Notebook on a nanobody against SFRICE_008027

The target is SFRICE_008027, a protein listed as coming from Caligidae, and the stretch used here may be only one domain of it. The binder is a nanobody, a single antibody domain of 121 residues that meets its target mainly through three variable loops, CDR1, CDR2 and CDR3. Everything below, structures and rankings alike, is computed; no binding has been measured.

Target sequence: MKLNANTKILGSRISLVPYVDAHVPTYHEWMKDPEILELTGSEPLTLEEEYEMVSTWRDSEDKLTFIVLEGDRLIGDTNVYFGPDADFRFGEVEIMIAERTARRKGYGWEAMHLMITYVLQAFPRLQYLVAKIKAYNAPSIAMFEKMGFREAERSEVFMKLP

Starting binder sequence: QVQLVESGGGSVQAGGSLRLSCAASGVIGDLNAMGWFRQAPGKQREFVAAIFSGVDLAYYADSVKGRFTITRDNAKNTMYLQMDSLKPEDTAVYYCNAEWYRKHMPSYDYWGQGTQVTVSS

Predicted structure:
């Protein structure tokens, strides 16, 4: 989305910044890791396709993206997919801490908290937030439960914020 | 190639009911959302209703909430829109939409050709 193109969100240990071309080399390296591809349900892209994706996500009317920074270090991203509703009643939240040395430090929780706080303020008609999590991803399930999400379905673990 | 085929459109008097169907064929895996949009003559296409895959969560435009019900039959790969208490303002061409969304893939919208709904006073 263009909404956040000039927005930086400061947390206590991390910050959220817009996804831009300068980030693509690092993002592309993350997307070569088979574990990351599996956990996020992603397919690999060429570097050229990765650069094109930045513009596609920026110009999208239904996807909001921030890169997660630890200081100046890129460590992951967070997204909300709003779906086809022009009034933004629904959102699917996503979080990826791609840098292994940045995992298990509570950065995923902080990034998701900042994102949720931002979208609840920016989209006053938002009624539902859903997280789509692989059933074997126990760390992610535990993080979302700590945030107040509850399990809705078992085929994959779908969680919603009431 | 994904194909969406709408059916069930027609003419009805105000206060009447219609049920639209959208049958999906082609590559059918990992479908994220299906929905209905409508376009009246001389107006922009507007959102009507959607159902999110995997959680059976339905959401609606304010103008149809309480009157329309969206459902999905996974066995038939078919989405339905039950339209009750129809008003002349509901007159439009209704389009089925499907989205394949993945975090790290190009998104594609698939659209049906539309089915006419006409509500007479």
């Amino acid at each position: 989305m263009k909404l956040n193109a000039n927005t930086k969100i400061l947390g206590s240990r991390i910050s959220l910044v817009p996804y831009v071309d300068a980030h693509v080399p690092t993002y592309h390296e993350w997307m070569k890791d088979p574990e990351i591809l599996e956990l996020t349900g992603s397919e690999p892209l060429t570097l050229e396709e990765e650069y094109e994706m930045v513009s596609t996500w920026r110009d999208s009317e239904d996807k909001l993206t921030f890169i997660v920074l630890e200081g100046d270090r890129l460590i992951g991203d967070t997204n909300v997919y709003f779906g086809p509703d022009a009034d933004f009643r629904f959102g699917e939240v996503e979080i990826m801490i791609a840098e292994r040395t940045a995992r298990r430090k509570g950065y995923g929780w902080e990034a998701m908290h900042l994102m949720i706080t931002y979208v609840l303020q920016a989209f006053p008609r938002l009624q539902y937030l859903v997280a789509k999590i692989k059933a074997y991803n126990a760390p992610s399930i535990a993080m979302f439960e700590k945030m107040g999400f509850r399990e809705a379905e078992r085929s994959e673990v779908f969680m919603k914020l009431p | 190639q994904v194909q969406l085929v709408e059916s069930g459109g027609g003419s009805v008097q105000a206060g009447g009911s219609l049920r639209l169907s959208c049958a999906a064929s082609g590559v059918i895996g990992d479908l994220n959302a299906m929905g209905w949009f409508r376009q009246a003559p001389g107006k922009q296409r507007e959102f009507v209703a959607a159902i999110f895959s995997g959680v059976d969560l339905a959401y609606y435009a304010d103008s149809v909430k309480g009157r329309f019900t969206i459902t999905r039959d996974n066995a038939k790969n078919t989405m339905y829109l039950q339209m009750d208490s129809l008003k002349p303002e509901d007159t439009a061409v209704y389009y089925c939409n499907a989205e394949w969304y993945r975090k790290h893939m190009p998104s594609y919208d698939y659209w049906g050709q539309g089915t006419q709904v006409t509500v007479s006073s």

Residues are numbered sequentially along each chain, so the binder's numbers do not follow an antibody numbering scheme. The site on the target mixes several kinds of surface. Its strands offer aromatic and greasy side chains such as Phe90, Tyr128, Val130 and Phe158, with charged Glu92, Glu94, Lys132 and Lys160 among them. Loops add Asp62, Gly83, Pro84, Asp85 and Arg89, and helices add Tyr27, Met31, Met53 and Trp57. The starting binder is the first lead, and the model does not place it on the target with confidence.

The first candidate carries one change in CDR1, alanine 33 to histidine. It ranks far better than the start and becomes the current lead. With alanine there is no trusted placement to describe; with histidine there is one, and His33 rests against the target's Pro84 and Phe90. A likely reason is that alanine's tiny side chain offers little surface, while histidine's flat ring can cover a proline and a phenylalanine.

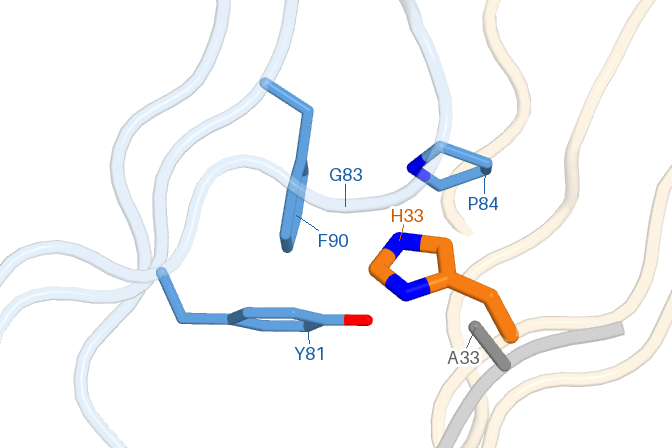
Close-up of alanine 33 to histidine, with the old side chain in gray, the new one in orange and the target's Tyr81, Gly83, Pro84 and Phe90 in blue. Dashes in these pictures mark polar contacts in a single prediction; the description keeps to bonds found in a majority of the models.

The next candidate changes leucine 57 to aspartate, in CDR2. It ranks far worse, and the lead stays as it is. In the lead, Leu57 lies against the target's Phe90 and Tyr128; with aspartate the model loses its confident placement altogether. Probably a short, negatively charged side chain is a poor replacement for a greasy one beside two aromatic rings.

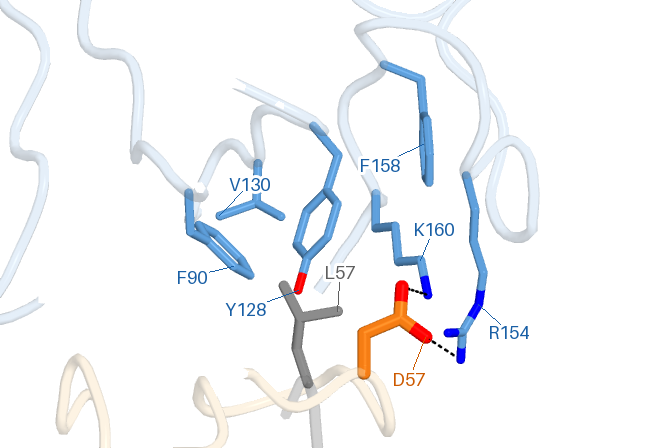
Close-up of leucine 57 to aspartate, with the target's Phe90, Tyr128, Val130, Arg154, Phe158 and Lys160.

Position 33 comes up again, now histidine 33 to tyrosine. This candidate ranks worse, so histidine is kept. Tyr33 still touches the target's Phe90, adds Tyr81 and gains a hydrogen bond to Glu92, but it gives up Pro84. Elsewhere the binder's Tyr59 loses its contact with Tyr128, and the binder's Glu99 loses Pro84. The larger tyrosine may fit less well here, its new hydrogen bond not making up for the contacts lost around it.

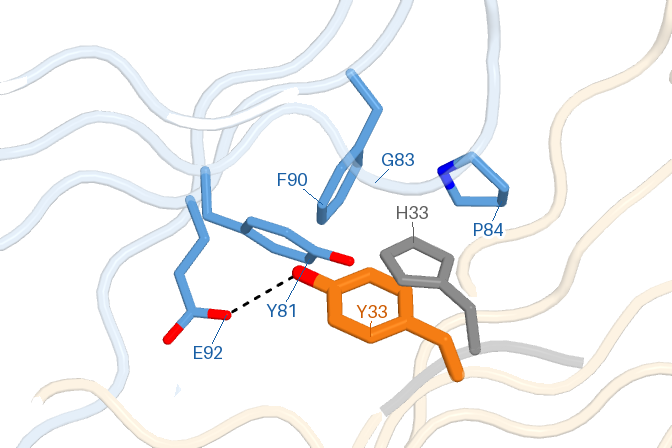
Close-up of histidine 33 to tyrosine, with the target's Tyr81, Gly83, Pro84, Phe90 and Glu92.

Another candidate combines three changes: phenylalanine 52 to tyrosine and valine 55 to leucine, both in CDR2, and histidine 104 to leucine in CDR3. It ranks better and becomes the current lead with all three in place. Tyr52 keeps the phenylalanine's contacts with the target's Phe90, Val130 and Phe158 and adds a hydrogen bond to Glu92. Leu55 keeps Ala152 and Phe158 and adds Val130. Leu104 gives up the histidine's hydrogen bonds to Glu43 and Glu50 and its contact with Met53, holds on to Met31, Ser42 and Leu45, and gains Trp57. The binder's Tyr101 also shifts its contacts from Lys63 and Glu94 to Glu92. The added greasy contact and the new polar one could both help, but the three changes arrive together, so the gain cannot be assigned to any one of them.

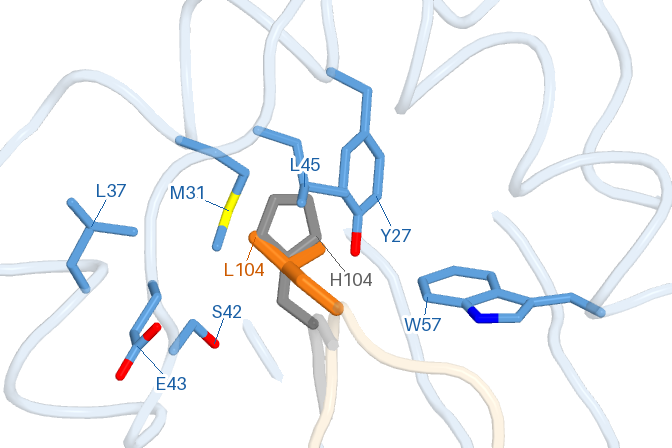
Close-up of histidine 104 to leucine, with the target's Tyr27, Met31, Leu37, Ser42, Glu43, Leu45 and Trp57.

Three changes are again made at once: tyrosine 59 to lysine in CDR2, with asparagine 97 to aspartate and serine 107 to proline in CDR3. The candidate ranks far worse, and the lead is unchanged. In the lead, Tyr59 lies against the target's Asp85, Arg89, Phe90 and Tyr128, whereas Asn97 only grazes Pro84 and Ser107 only grazes Asp62. No confident placement survives the changes. Losing the tyrosine's broad contact may matter, since lysine has no aromatic ring, but this candidate cannot separate the three.

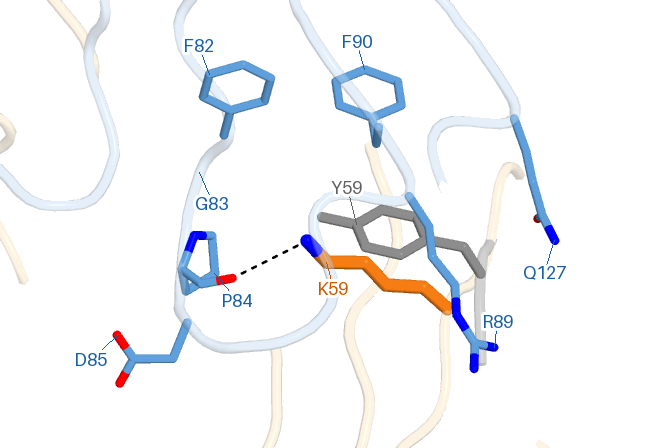
Close-up of tyrosine 59 to lysine, with the target's Phe82, Gly83, Pro84, Asp85, Arg89, Phe90 and Gln127.

Here tyrosine 52, in CDR2, becomes histidine. The candidate ranks worse, and the lead keeps its tyrosine. His52 still touches the target's Phe90 and Phe158 but loses Val130 and the hydrogen bond to Glu92. Farther away, His33 drops Gly83 and the binder's Pro106 drops Thr56. The smaller ring seems to give up both greasy contact and the polar link to Glu92.

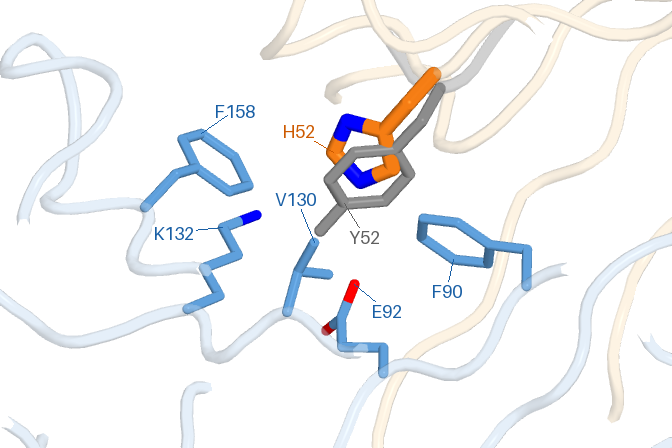
Close-up of tyrosine 52 to histidine, with the target's Phe90, Glu92, Val130, Lys132 and Phe158.

The following candidate takes glycine 54 to arginine and tyrosine 59 to histidine in CDR2, and leucine 104 to phenylalanine in CDR3. It ranks far worse and is set aside. Before the changes, Gly54 makes only slight contact with the target's Glu153 and Phe158, Tyr59 covers Asp85, Arg89, Phe90 and Tyr128, and Leu104 sits among Met31, Ser42, Leu45 and Trp57. Afterwards there is no trusted placement, so there are no new contacts to read, and the fault could lie with any of the three or with their combination.

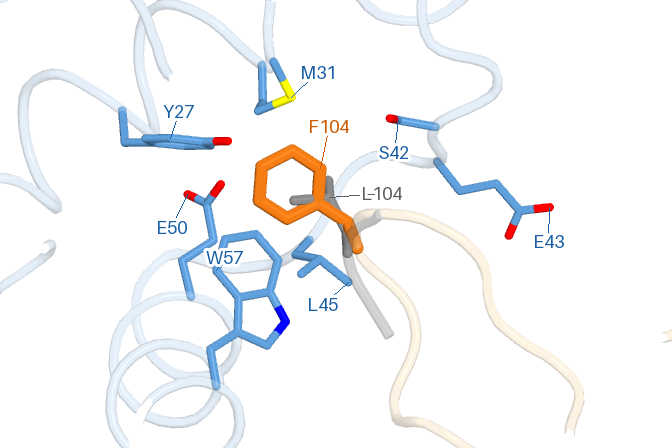
Close-up of leucine 104 to phenylalanine, with the target's Tyr27, Met31, Ser42, Glu43, Leu45, Glu50 and Trp57.

A single change in CDR3 follows, glutamate 99 to histidine. The modelled interface improves, and this candidate becomes the current lead. Glu99 touches Gly83 but sits close to the target's Asp62, and both are negatively charged. His99 instead hydrogen-bonds to that aspartate and to the backbone of Phe82, and touches Asp62, Gly83 and Pro84. The backbone of the binder's Ala58 also gains a hydrogen bond to Tyr128, while Tyr59 loses its contact with that residue. The simplest inference is that a clash of like charges gives way to a favorable polar contact.

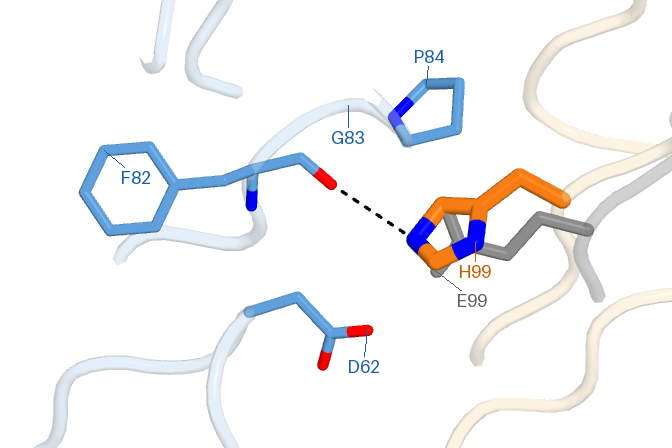
Close-up of glutamate 99 to histidine, with the target's Asp62, Phe82, Gly83 and Pro84.

Now glycine 54, in CDR2, becomes leucine. The candidate ranks about level with the lead, which stays in place. Leu54 gains a real contact with the target's Phe158, but the binder's Leu57 loses its contact with Phe90. One greasy contact may simply be traded for another.

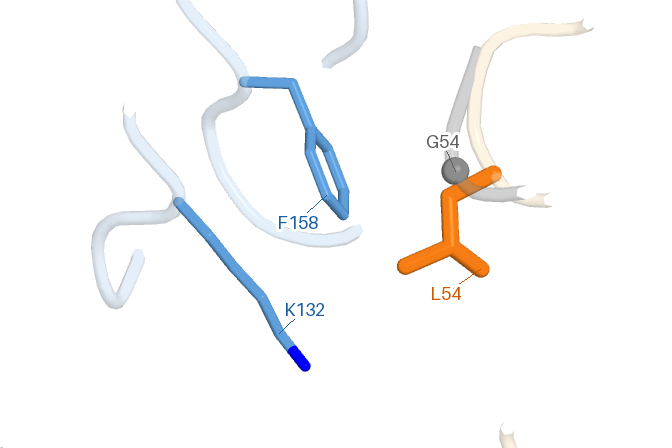
Close-up of glycine 54 to leucine, with the target's Lys132 and Phe158.

Next come asparagine 32 to tyrosine in CDR1, with glycine 54 to phenylalanine and tyrosine 59 to histidine in CDR2. The modelled interface deteriorates badly, and the lead stands. On paper the new contacts look good: Tyr32 touches the target's Glu92 and hydrogen-bonds to Lys132, Phe54 lies on Phe158, and His59 keeps Arg89 and Phe90 while adding Asp85. Against that, His99 loses its hydrogen bond to the Phe82 backbone, and Tyr101 no longer rests against Glu92. These losses seem too small for so large a drop, so the contacts do not explain it, and no one change can be blamed.

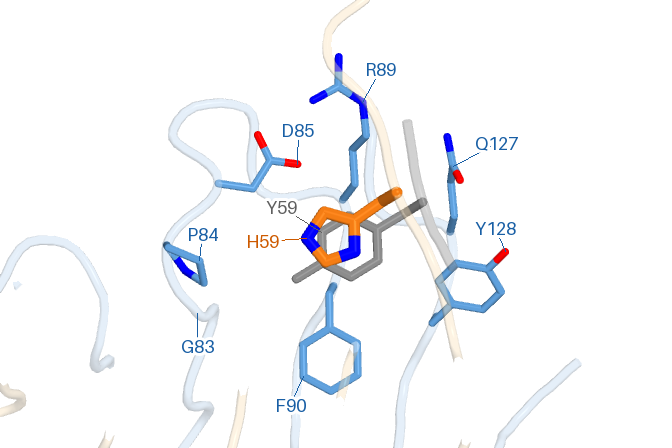
Close-up of tyrosine 59 to histidine, with the target's Gly83, Pro84, Asp85, Arg89, Phe90, Gln127 and Tyr128.

In CDR3, tyrosine 101 becomes arginine. This candidate ranks worse, and tyrosine remains in the lead. Tyr101 touches the target's Tyr81 and Glu92 and hydrogen-bonds to Glu92. Arg101 keeps Tyr81 and forms a salt bridge with Glu92, yet His99 loses its contact with Asp62 and its hydrogen bond to the Phe82 backbone, and Ala58 loses its backbone bond to Tyr128. The opposite charge appears not to repay what is lost nearby.

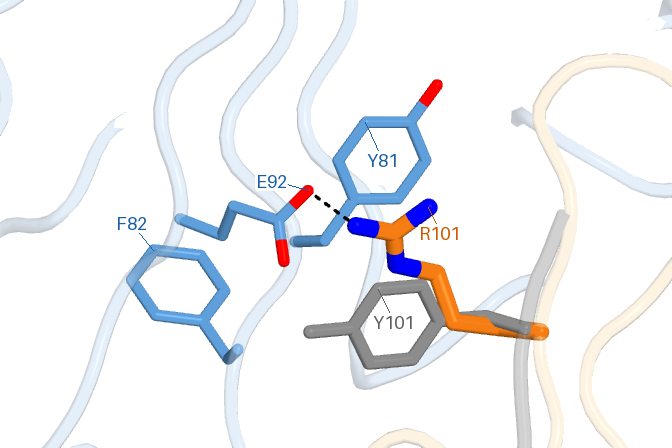
Close-up of tyrosine 101 to arginine, with the target's Tyr81, Phe82 and Glu92.

Position 52 returns with tyrosine 52 to arginine. There is no clear change in rank, and the lead is kept. Arg52 holds the target's Phe90 and Phe158 and swaps the hydrogen bond to Glu92 for a salt bridge. It loses Val130, however, and lies near Lys132, which carries the same positive charge. The attraction to Glu92 and the repulsion from Lys132 may roughly cancel.

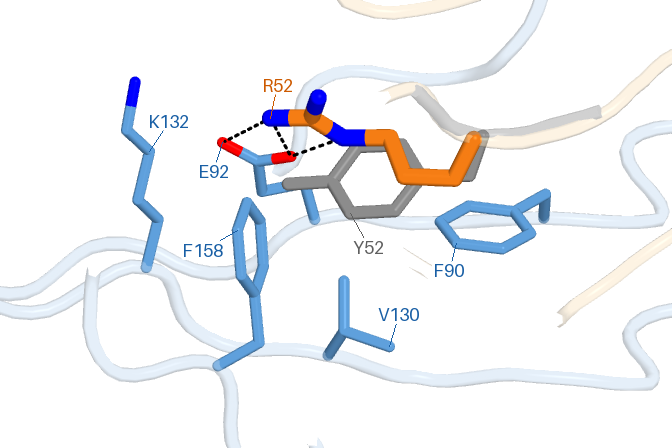
Close-up of tyrosine 52 to arginine, with the target's Phe90, Glu92, Val130, Lys132 and Phe158.

With leucine 57 to lysine, also in CDR2, the candidate again lands level with the lead, which does not change. Leu57 touches the target's Phe90, Tyr128 and Lys160. Lys57 keeps the two aromatic contacts but places its positive charge near that of Lys160. The carbon chain of lysine can probably still cover the rings, which would explain why it is tolerated here.

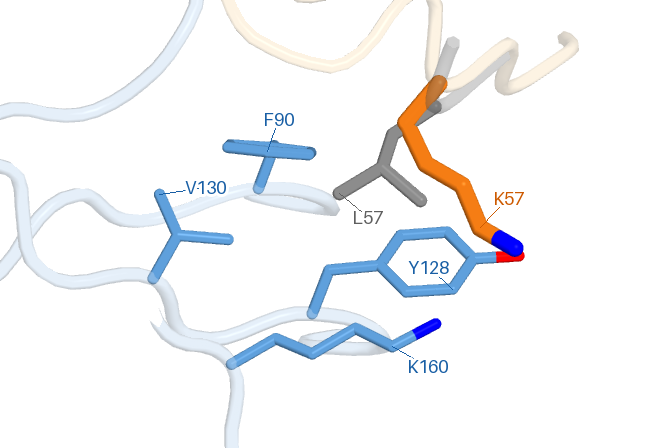
Close-up of leucine 57 to lysine, with the target's Phe90, Tyr128, Val130 and Lys160.

Serine 107 to leucine, in CDR3, also leaves the ranking about where it was, and the lead holds. Ser107 hydrogen-bonds to the target's Asp62; Leu107 instead lies against Asp62 and Lys63. His99 loses its own hydrogen bond to Asp62, and Leu57 its contact with Phe90. Added greasy surface may offset the lost polar contacts, though only tentatively.

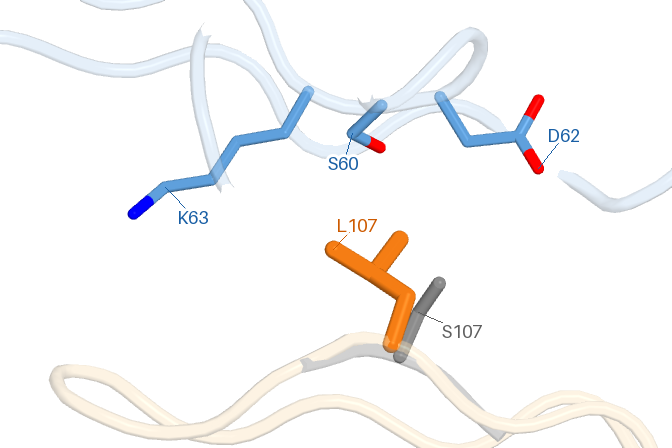
Close-up of serine 107 to leucine, with the target's Ser60, Asp62 and Lys63.

Leucine 55 to glycine, in CDR2, makes little difference to the ranking, and the lead stays. Leu55 touches the target's Val130, Ala152 and Phe158. Gly55 loses all three and gains a backbone hydrogen bond to Glu153. That bond may compensate in part, but the contacts alone would suggest a larger cost.

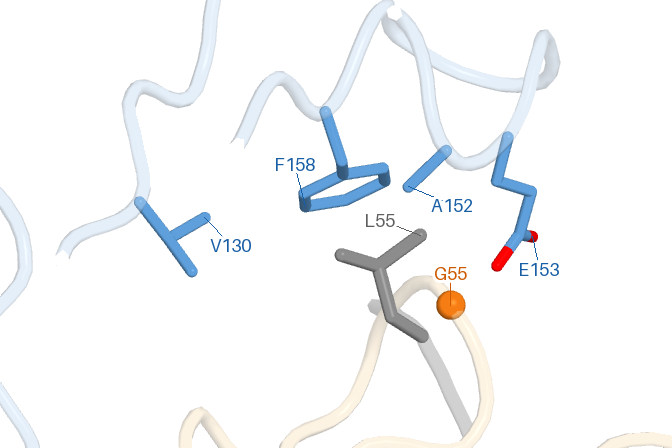
Close-up of leucine 55 to glycine, with the target's Val130, Ala152, Glu153 and Phe158.

Another candidate brings together tyrosine 52 to leucine and tyrosine 59 to serine in CDR2, and arginine 102 to threonine in CDR3. It ranks far worse, and the lead is not replaced. Leu52 keeps the target's Phe90 and Val130 but loses Phe158 and the hydrogen bond to Glu92. Ser59 keeps Arg89 and loses Phe90. Residue 102 only grazes Tyr81 either way. The binder's Asp62 also loses its salt bridge with Arg89, and His99 loses contacts with Asp62 and the Phe82 backbone. Two smaller side chains replacing tyrosines probably leave less of the surface covered, but their shares cannot be separated.

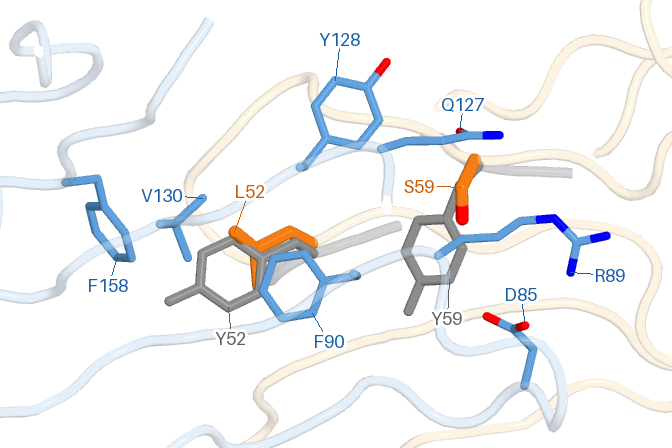
Close-up of tyrosine 59 to serine and tyrosine 52 to leucine, with the target's Asp85, Arg89, Phe90, Gln127, Tyr128, Val130 and Phe158.

The overall best is therefore the lead set by glutamate 99 to histidine. It differs from the start by His33, Tyr52, Leu55, His99 and Leu104, ranks far better than the start, and has a confident predicted interface.

Best binder sequence: QVQLVESGGGSVQAGGSLRLSCAASGVIGDLNHMGWFRQAPGKQREFVAAIYSGLDLAYYADSVKGRFTITRDNAKNTMYLQMDSLKPEDTAVYYCNAHWYRKLMPSYDYWGQGTQVTVSS

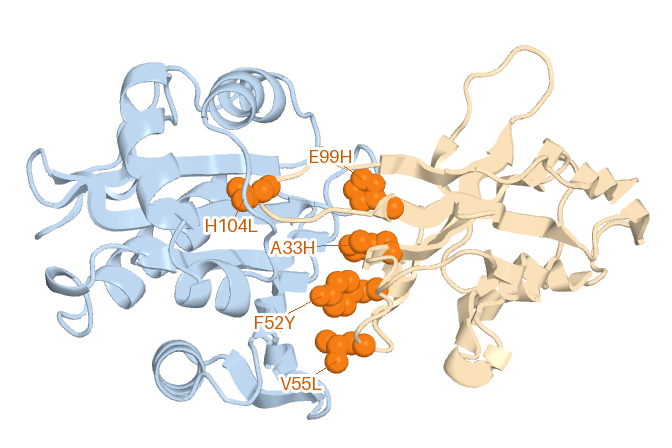
The whole final complex, with the target in pale blue, the binder in pale orange and the side chains that differ from the start as orange spheres.

Taken together, the predictions favor a binder that covers the target's aromatic patch and answers its acidic residues. At position 33 they favor histidine, against Pro84 and Phe90, over both alanine and tyrosine. Position 52 wants a side chain that covers Phe90 and reaches Glu92: tyrosine and arginine rank alike, and histidine, which loses Glu92, ranks worse. Position 57 needs length against Phe90 and Tyr128, from leucine or lysine, and aspartate is to be avoided. At position 99, near the target's Asp62, histidine is favored over glutamate, whose negative charge is out of place. Position 101 favors tyrosine over arginine.

Other lessons are looser. Tyrosine 59 looks worth keeping, since every candidate that replaces it ranks far worse, but each also carries other changes. Leucine at 104 arrives in an improved group, and phenylalanine there appears only in a failed one, so neither is settled. Positions 54, 55 and 107 tolerate at least one swap each: leucine at 54, glycine at 55 and leucine at 107. Lysine 103 is never varied, but in the best model it forms salt bridges with the target's Asp77 and Glu94, which makes a positive charge there a sensible feature to preserve.